Minibinder mutations against a DJ-1/PfpI family protein

The target was a DJ-1/PfpI family protein from a Clostridiaceae bacterium.

Target sequence: MKKDNVLFLLADGFEEIEALATLDACRRAGLNCVTASIMPTNIVRGAHDIRVTSDANLADEQVAATDWALIVLPGGMPGSTNLRDDERVIKLLQKTAAAGKYIAAICAAPIVLARAGLIEGKRLTSYPGFAEQLPGAIYVEDAVCQDDRLITARGPALALPFAFKIIEVLCGKNVADEVAAGMLWPMLGKA

Starting binder: RTPEERASPLLRRRAERAMDDLKRRGPPDAGLYIALFKALRDATRDPDDREFIALMIEEAEEVGR

Folding the sequences together gives this model.
């Protein structure tokens, strides 16, 4: 069976929880998830100094040539500004949106959507206090927000709800609920 | 001691890294980094750390002028 391809773009300063929790949950769902570094090497340093090795590098032309069902933009600073300022990232997001595919951004990462010209008139959220950096958007304070093919969420504690929304749009609600149950998500209400 | 010297080492390192990034990027990003520092201040209870972050906000505002 074919699995949907999901791209995670990693820059130095990325938020480790947002990237890795989302990645973990999406892989549990059976999605074909690829992490791609935008740095010169595949070793990427997170905002809290956790280093990871990505699966691929954005310098590889095959990454841009792949048909991505969804691109995930983790937050973090300077991770979000590094993504925003990379022209290859911007072009890939614009291509992906033009193809009717999903883009998901969490925490500070919605500033990348703004740079790509993808937020005018869209309902979205971000880390609190960043609304002024997102002009033209209809800013909301929901934990997770979906407007058509854009999925946004507020921050690292919400990485799993963010992931479950991604799984829902690509795999269906039943799959999202099964992954959440296997991760013991329903037990948070009992803490 | 100065506010920098009184701030926790981890906070100081993170804030200085962010300020260096702002200075490299320049005035158009000042609003973004002001928002970042305000969010950090709002999440921080230690009075010495909050005082240091307040100085970072002032410095970011100066970059944006």
């Amino acid at each position: 069976m074919k699995k949907d391809n999901v791209l995670f773009l990693l820059a130095d300063g990325f938020e480790e929880i947002e990237a890795l929790a989302t990645l973990d949950a999406c892989r549990r769902a059976g999605l074909n998830c690829v992490t791609a570094s935008i740095m010169p090497t595949n070793i990427v340093r997170g905002a809290h100094d956790i280093r990871v090795t990505s699966d691929a590098n954005l310098a590889d032309e095959q990454v841009a040539a792949t048909d991505w069902a969804l691109i995930v933009l983790p937050g973090g600073m300077p991770g979000s500004t590094n993504l925003r300022d990379d022209e290859r990232v911007i072009k890939l997001l614009q291509k992906t949106a033009a193809a009717g595919k999903y883009i998901a951004a969490i925490c500070a990462a919605p500033i990348v959507l703004a740079r790509a010209g993808l937020i005018e008139g869209k309902r979205l959220t971000s880390y609190p206090g960043f609304a002024e950096q997102l002009p033209g958007a209809i800013y909301v304070e929901d934990a997770v927000c979906q407007d058509d093919r854009l999925i946004t969420a507020r921050g690292p504690a919400l990485a799993l709800p963010f992931a479950f929304k991604i799984i829902e749009v690509l795999c269906g609600k039943n799959v999202a609920d099964e992954v959440a149950a296997g991760m013991l998500w329903p037990m948070l209400g009992k803490a | 001691r100065t506010p920098e010297e009184r701030a926790s080492p981890l906070l100081r390192r993170r804030a200085e890294r962010a300020m260096d990034d702002l200075k490299r990027r320049g005035p158009p990003d000042a609003g973004l980094y002001i928002a970042l520092f305000k969010a950090l201040r709002d999440a921080t209870r230690d009075p010495d750390d909050r005082e240091f972050i307040a100085l970072m906000i002032e410095e970011a505002e100066e970059v944006g002028r």

All structures were modeled, and every binding outcome is a prediction drawn from them, not a measurement.

1. Leu32→Trp, in binder helix 2, reduced predicted binding. Leu32 had nestled among target Met77, Ile111, Phe130 and Gln133, whereas the mutant could not be placed reliably on the target. The indole was probably too bulky for this mostly nonpolar pocket. The starting binder remained the template, the design on which further mutations were made.

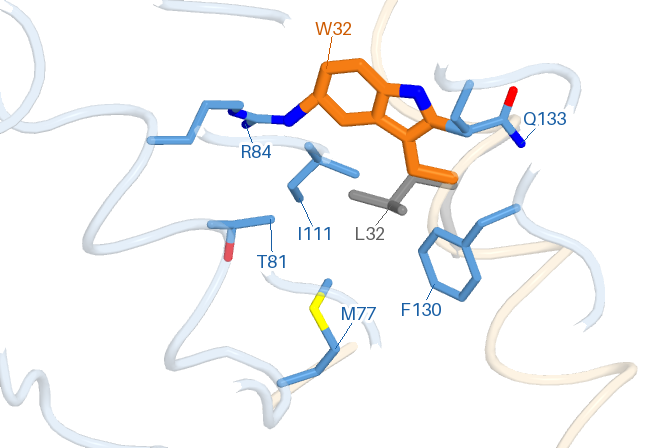
Leu32→Trp, with the old side chain in gray, the new one in orange and target residues, including Met77, Ile111, Phe130 and Gln133, in blue. Here and below, any dashes link polar atoms that lie close in one sampled model; only those that persist from model to model count as bonds in the text.

2. Leu32→Tyr came out behind in the prediction. Leucine's fit in the pocket again gave way to an uncertain binding position, suggesting that even a single aromatic ring with a hydroxyl was hard to accommodate. The template kept Leu32.

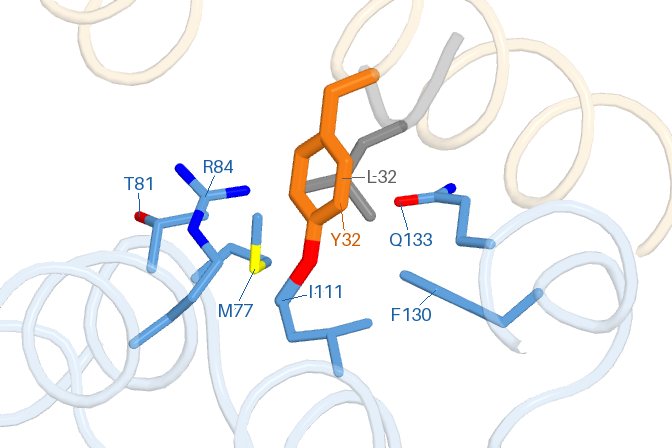
Leu32→Tyr beside target Met77, Ile111, Phe130 and Gln133.

3. Leu32→Ile left predicted binding essentially unchanged. Isoleucine still met target Ile111 and Gln133, though it lost leucine's contacts with Met77 and Phe130. An aliphatic side chain of the same size apparently sufficed despite its different branching. The mutation was not adopted.

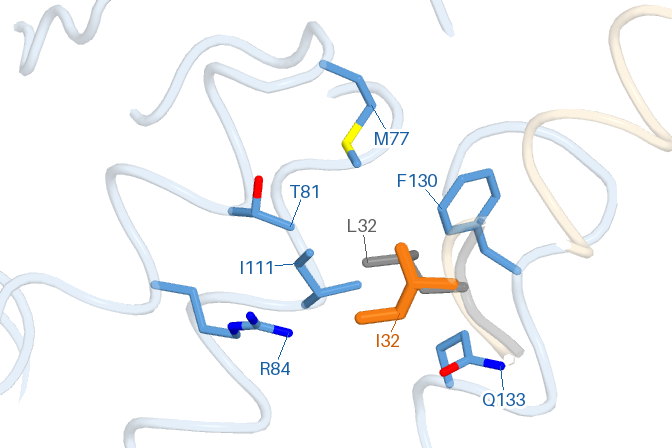
Leu32→Ile among target Met77, Ile111, Phe130 and Gln133.

4. With Arg14→Gln, in binder helix 1, predicted affinity stayed about level. Arginine had only grazed target His48, while glutamine formed a hydrogen bond to it. Such a bond may do little more than replace bonds to water. The template stayed as it was.

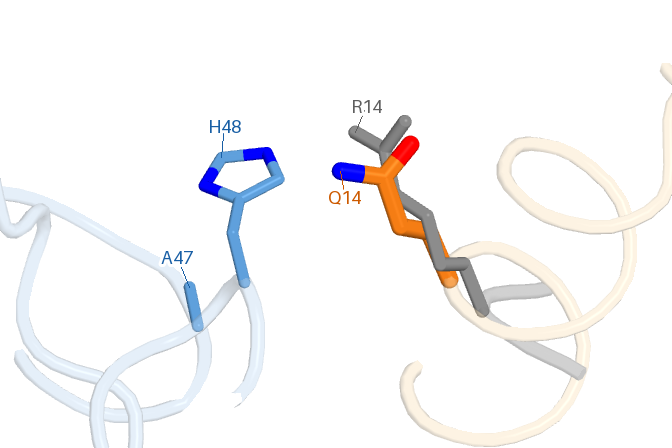
Arg14→Gln near target Ala47 and His48.

5. Tyr33→Ile, in helix 2, was expected to hurt binding. Tyrosine had lain against target Met77 and Thr81 and hydrogen-bonded to Thr81; without it, the model found no dependable arrangement of the complex. Isoleucine lacks both the broad ring and the hydroxyl, and either loss could have mattered. Tyr33 was retained.

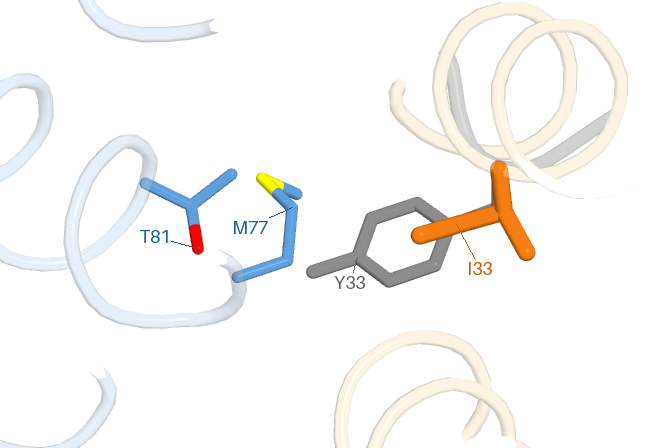
Tyr33→Ile with target Met77 and Thr81.

6. Arg25→Lys, in helix 1, made no clear difference to predicted binding. Lysine preserved the hydrogen bond to target Asn82 and the salt bridge to Asp85. It gave up arginine's contacts with target Thr81 but also avoided the like charge of Arg84, while binder Asp21 gained packing against target Pro78. These changes may have offset one another, and the template kept arginine.

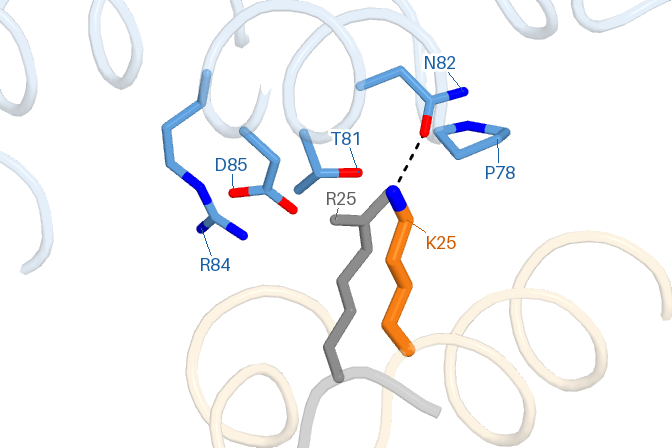
Arg25→Lys with target Pro78, Thr81, Asn82, Arg84 and Asp85.

7. Arg17→Gln, in helix 1, came out roughly even in the prediction. The salt bridge to target Asp49 disappeared, and glutamine found no lasting partner. That charge pair therefore seemed dispensable in this template, which was left unchanged.

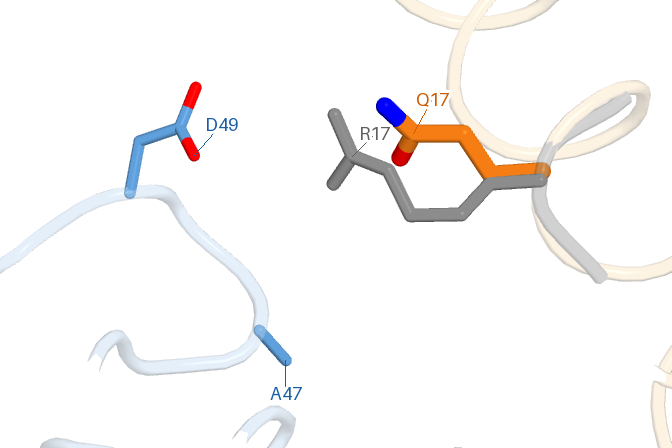
Arg17→Gln near target Ala47 and Asp49.

8. Arg14→Ala in helix 1 was combined with Asp29→Ser and Tyr33→Phe in helix 2, and predicted affinity fell. In the template, binder Arg14 had brushed target His48, Asp29 had formed a salt bridge with target Arg84, and Tyr33 had packed against target Met77 and Thr81, hydrogen-bonding to the latter. The mutant had no trustworthy placement. Removing the carboxylate or the tyrosine hydroxyl was a plausible cause, but no single mutation could be blamed. All were discarded.

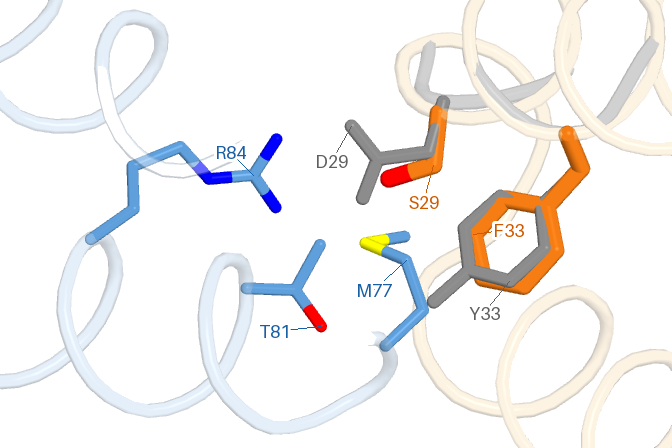
Tyr33→Phe and Asp29→Ser, overlaid on the earlier design's pose, with target Met77, Thr81 and Arg84.

9. Leu32→Phe, Tyr33→Arg and Ala35→Gly, all in helix 2, together reduced predicted binding. The original residues had covered target Met77, Thr81, Ile111, Phe130 and Gln133, and the new complex was too uncertain to interpret. A ring in the pocket, a charge beside target Met77 and a helix-loosening glycine could each have contributed. The design was set aside.

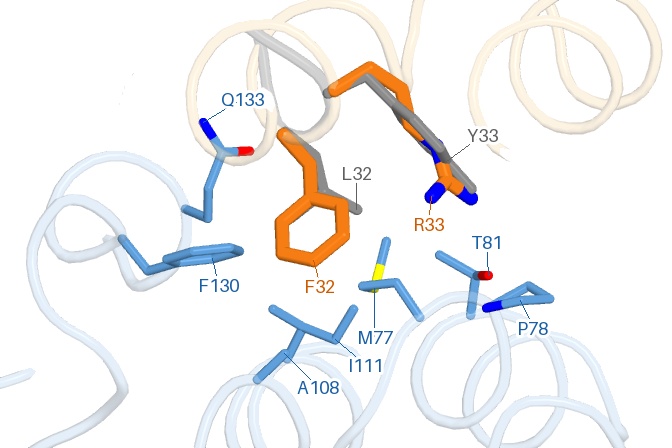
Leu32→Phe and Tyr33→Arg, overlaid on the earlier design's pose, with target Met77, Thr81, Ile111 and Phe130.

10. Leu36→Tyr, in helix 2, improved predicted binding. Both side chains rested on target Met77, so the contacts alone did not explain the gain. Aromatic rings often pair favorably with methionine, and tyrosine may have covered it better. This design became the template.

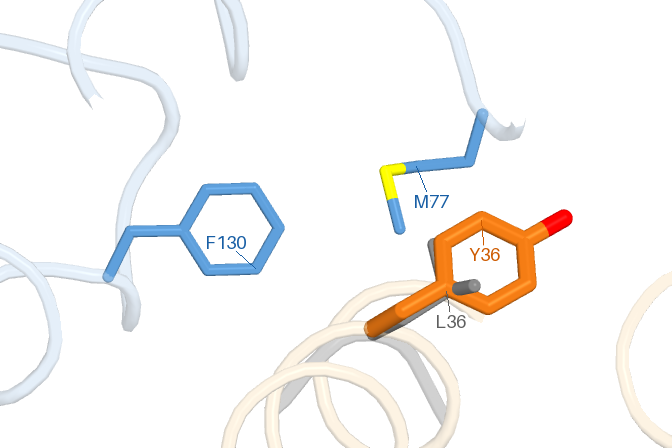
Leu36→Tyr beside target Met77 and Phe130.

11. With Asp21→Ser, in helix 1, predicted affinity rose. Aspartate had only skimmed target Pro78 and Thr81, whereas serine settled against Pro78. Binder Arg25 shifted its hydrogen bond with target Thr81 to that residue's backbone, and binder Ala35 lost contact with target Phe130. A small neutral side chain probably suited the nonpolar proline ring better than a carboxylate, which is costly to strip of water. Ser21 was carried forward.

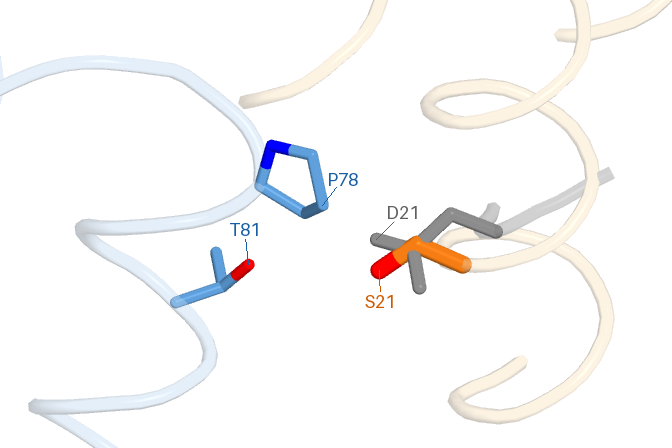
Asp21→Ser next to target Pro78 and Thr81.

12. Arg17→Gln, now on the template containing Ser21 and Tyr36, came out behind in the prediction. Arginine had paired with target Asp49 while lying near the like charge of Arg45; glutamine touched target Pro78 instead. The same mutation had been neutral in design 7, so the salt bridge may have mattered more in this background, although the contacts did not show why. The template kept Arg17.

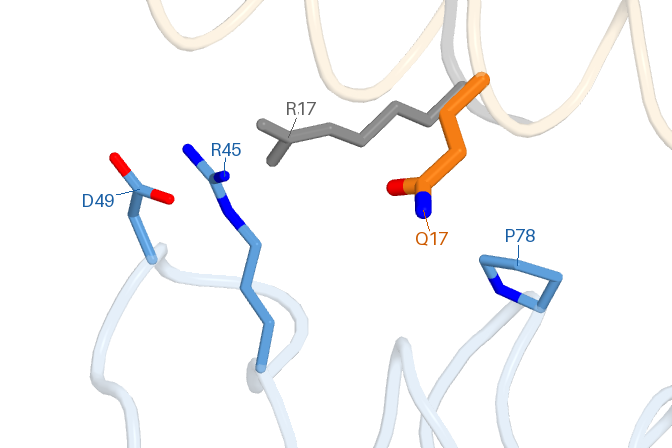
Arg17→Gln with target Arg45, Asp49 and Pro78.

13. Arg25→Lys, repeated on the current template, was expected to help binding. Lysine lost the hydrogen bond to the backbone of target Thr81 but still packed against that residue, hydrogen-bonded to Asn82, paired with Asp85 and lay near Arg84. No new contact accounted for the gain. As the mutation had been neutral in design 6, its value appeared to depend on the rest of the binder. Lys25 entered the template.

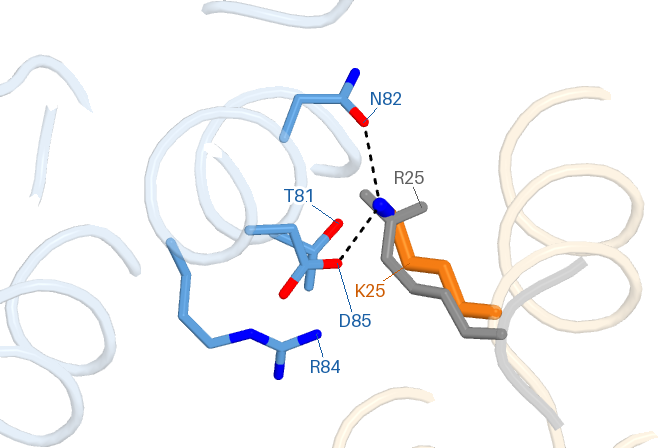
Arg25→Lys with target Thr81, Asn82, Arg84 and Asp85.

14. Leu10→Met and Arg17→Phe in helix 1, together with Leu32→Ile in helix 2, came out ahead in the prediction. Binder position 10 exchanged a faint contact with target Asp49 for one with His48. Binder Arg17 had paired with target Asp49 while pressing against the positively charged Arg45; Phe17 gave up the salt bridge, removed the repulsion and spread across target Asp12, Gly13, Arg45, Ala47 and Pro78. Binder Ile32 retained target Ile111, Phe130 and Gln133 and traded Met77 for Thr81. The phenyl ring's broad packing was a plausible source of the gain, but no mutation was tested alone on this template. All three were carried forward.

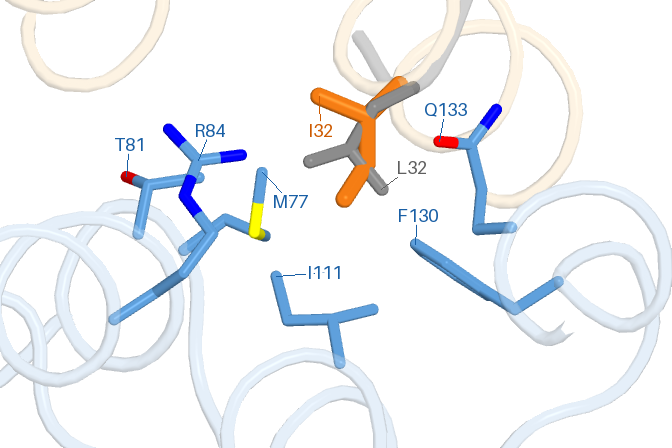
Leu32→Ile among target Met77, Thr81, Ile111, Phe130 and Gln133.

15. After Glu58→Arg, in binder helix 3, predicted affinity was about the same. Neither side chain engaged the target consistently, which probably explained why reversing the charge mattered so little. The template kept Glu58.

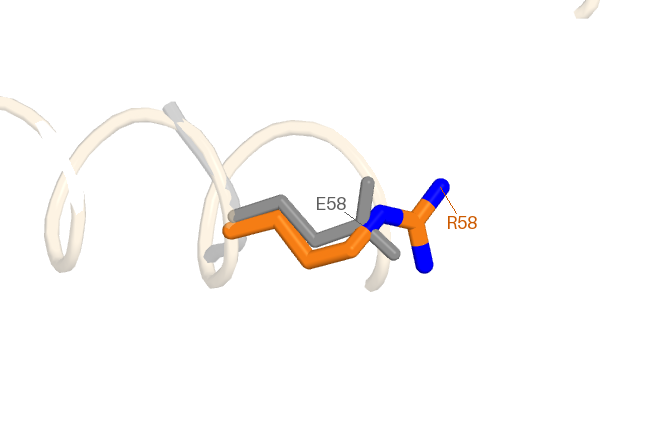
Glu58→Arg, with no target residue close enough to be drawn.

16. Tyr36→Asn, in helix 2, lowered predicted affinity. Asparagine still reached target Met77, so the partner had not changed. Taken with design 10, this suggested that a broad ring served that methionine better than either a small amide or leucine. Tyr36 stayed.

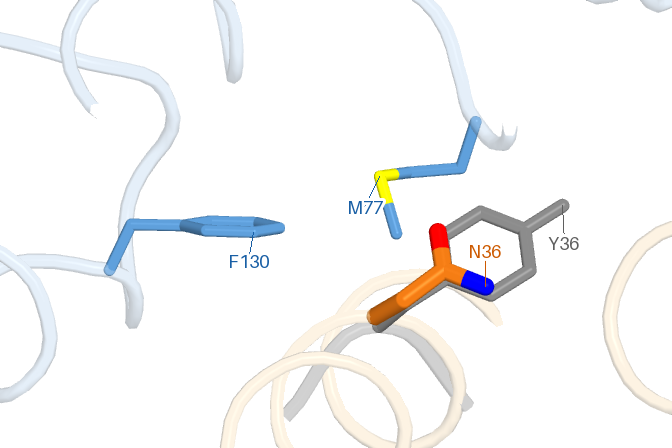
Tyr36→Asn beside target Met77 and Phe130.

17. Glu51→Asp, in helix 3, left predicted binding much as it was. The mutation shortened a side chain while preserving its charge, and there was no persistent target contact before or after. It was not adopted.

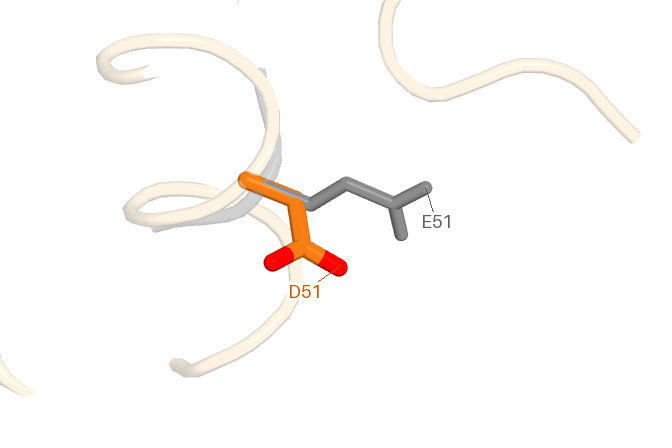
Glu51→Asp, with no target residue near enough to appear.

Design 14 was the best overall, with predicted binding far better than that of the starting binder. It carried Leu10→Met, Arg17→Phe, Asp21→Ser, Arg25→Lys, Leu32→Ile and Leu36→Tyr.

Final binder: RTPEERASPMLRRRAEFAMDSLKRKGPPDAGIYIAYFKALRDATRDPDDREFIALMIEEAEEVGR

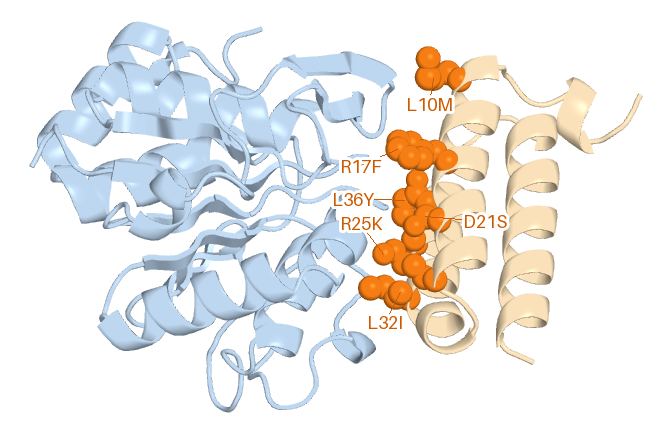
The final complex, with the target in pale blue, the binder in pale orange and side chains that differ from the start as orange spheres.

The predictions favored an interface carried by binder helices 1 and 2. On helix 2, they favored leucine or isoleucine at position 32 for the pocket formed by target Ile111, Phe130 and Gln133, and tyrosines at 33 and 36 against target Met77, with binder Tyr33 also hydrogen-bonding to target Thr81. The final model retained binder Asp29 paired with target Arg84 and binder Ala39 against target Tyr127, though neither was tested alone.

On helix 1, the predictions favored small, neutral Ser21 against target Pro78 and, in the later template, Lys25 facing target Asn82 and Asp85. Binder Phe17 covered the patch around target Gly13, Ala47 and Pro78, but was supported only as part of a combination. Binder Arg14 hydrogen-bonded to target His48 in the final model, and glutamine had been tolerated there earlier.

The predictions disfavored large aromatics at binder position 32, isoleucine at 33, asparagine at 36 and, once Ser21 and Tyr36 were present, glutamine at 17. They were indifferent to the mutations tried on helix 3.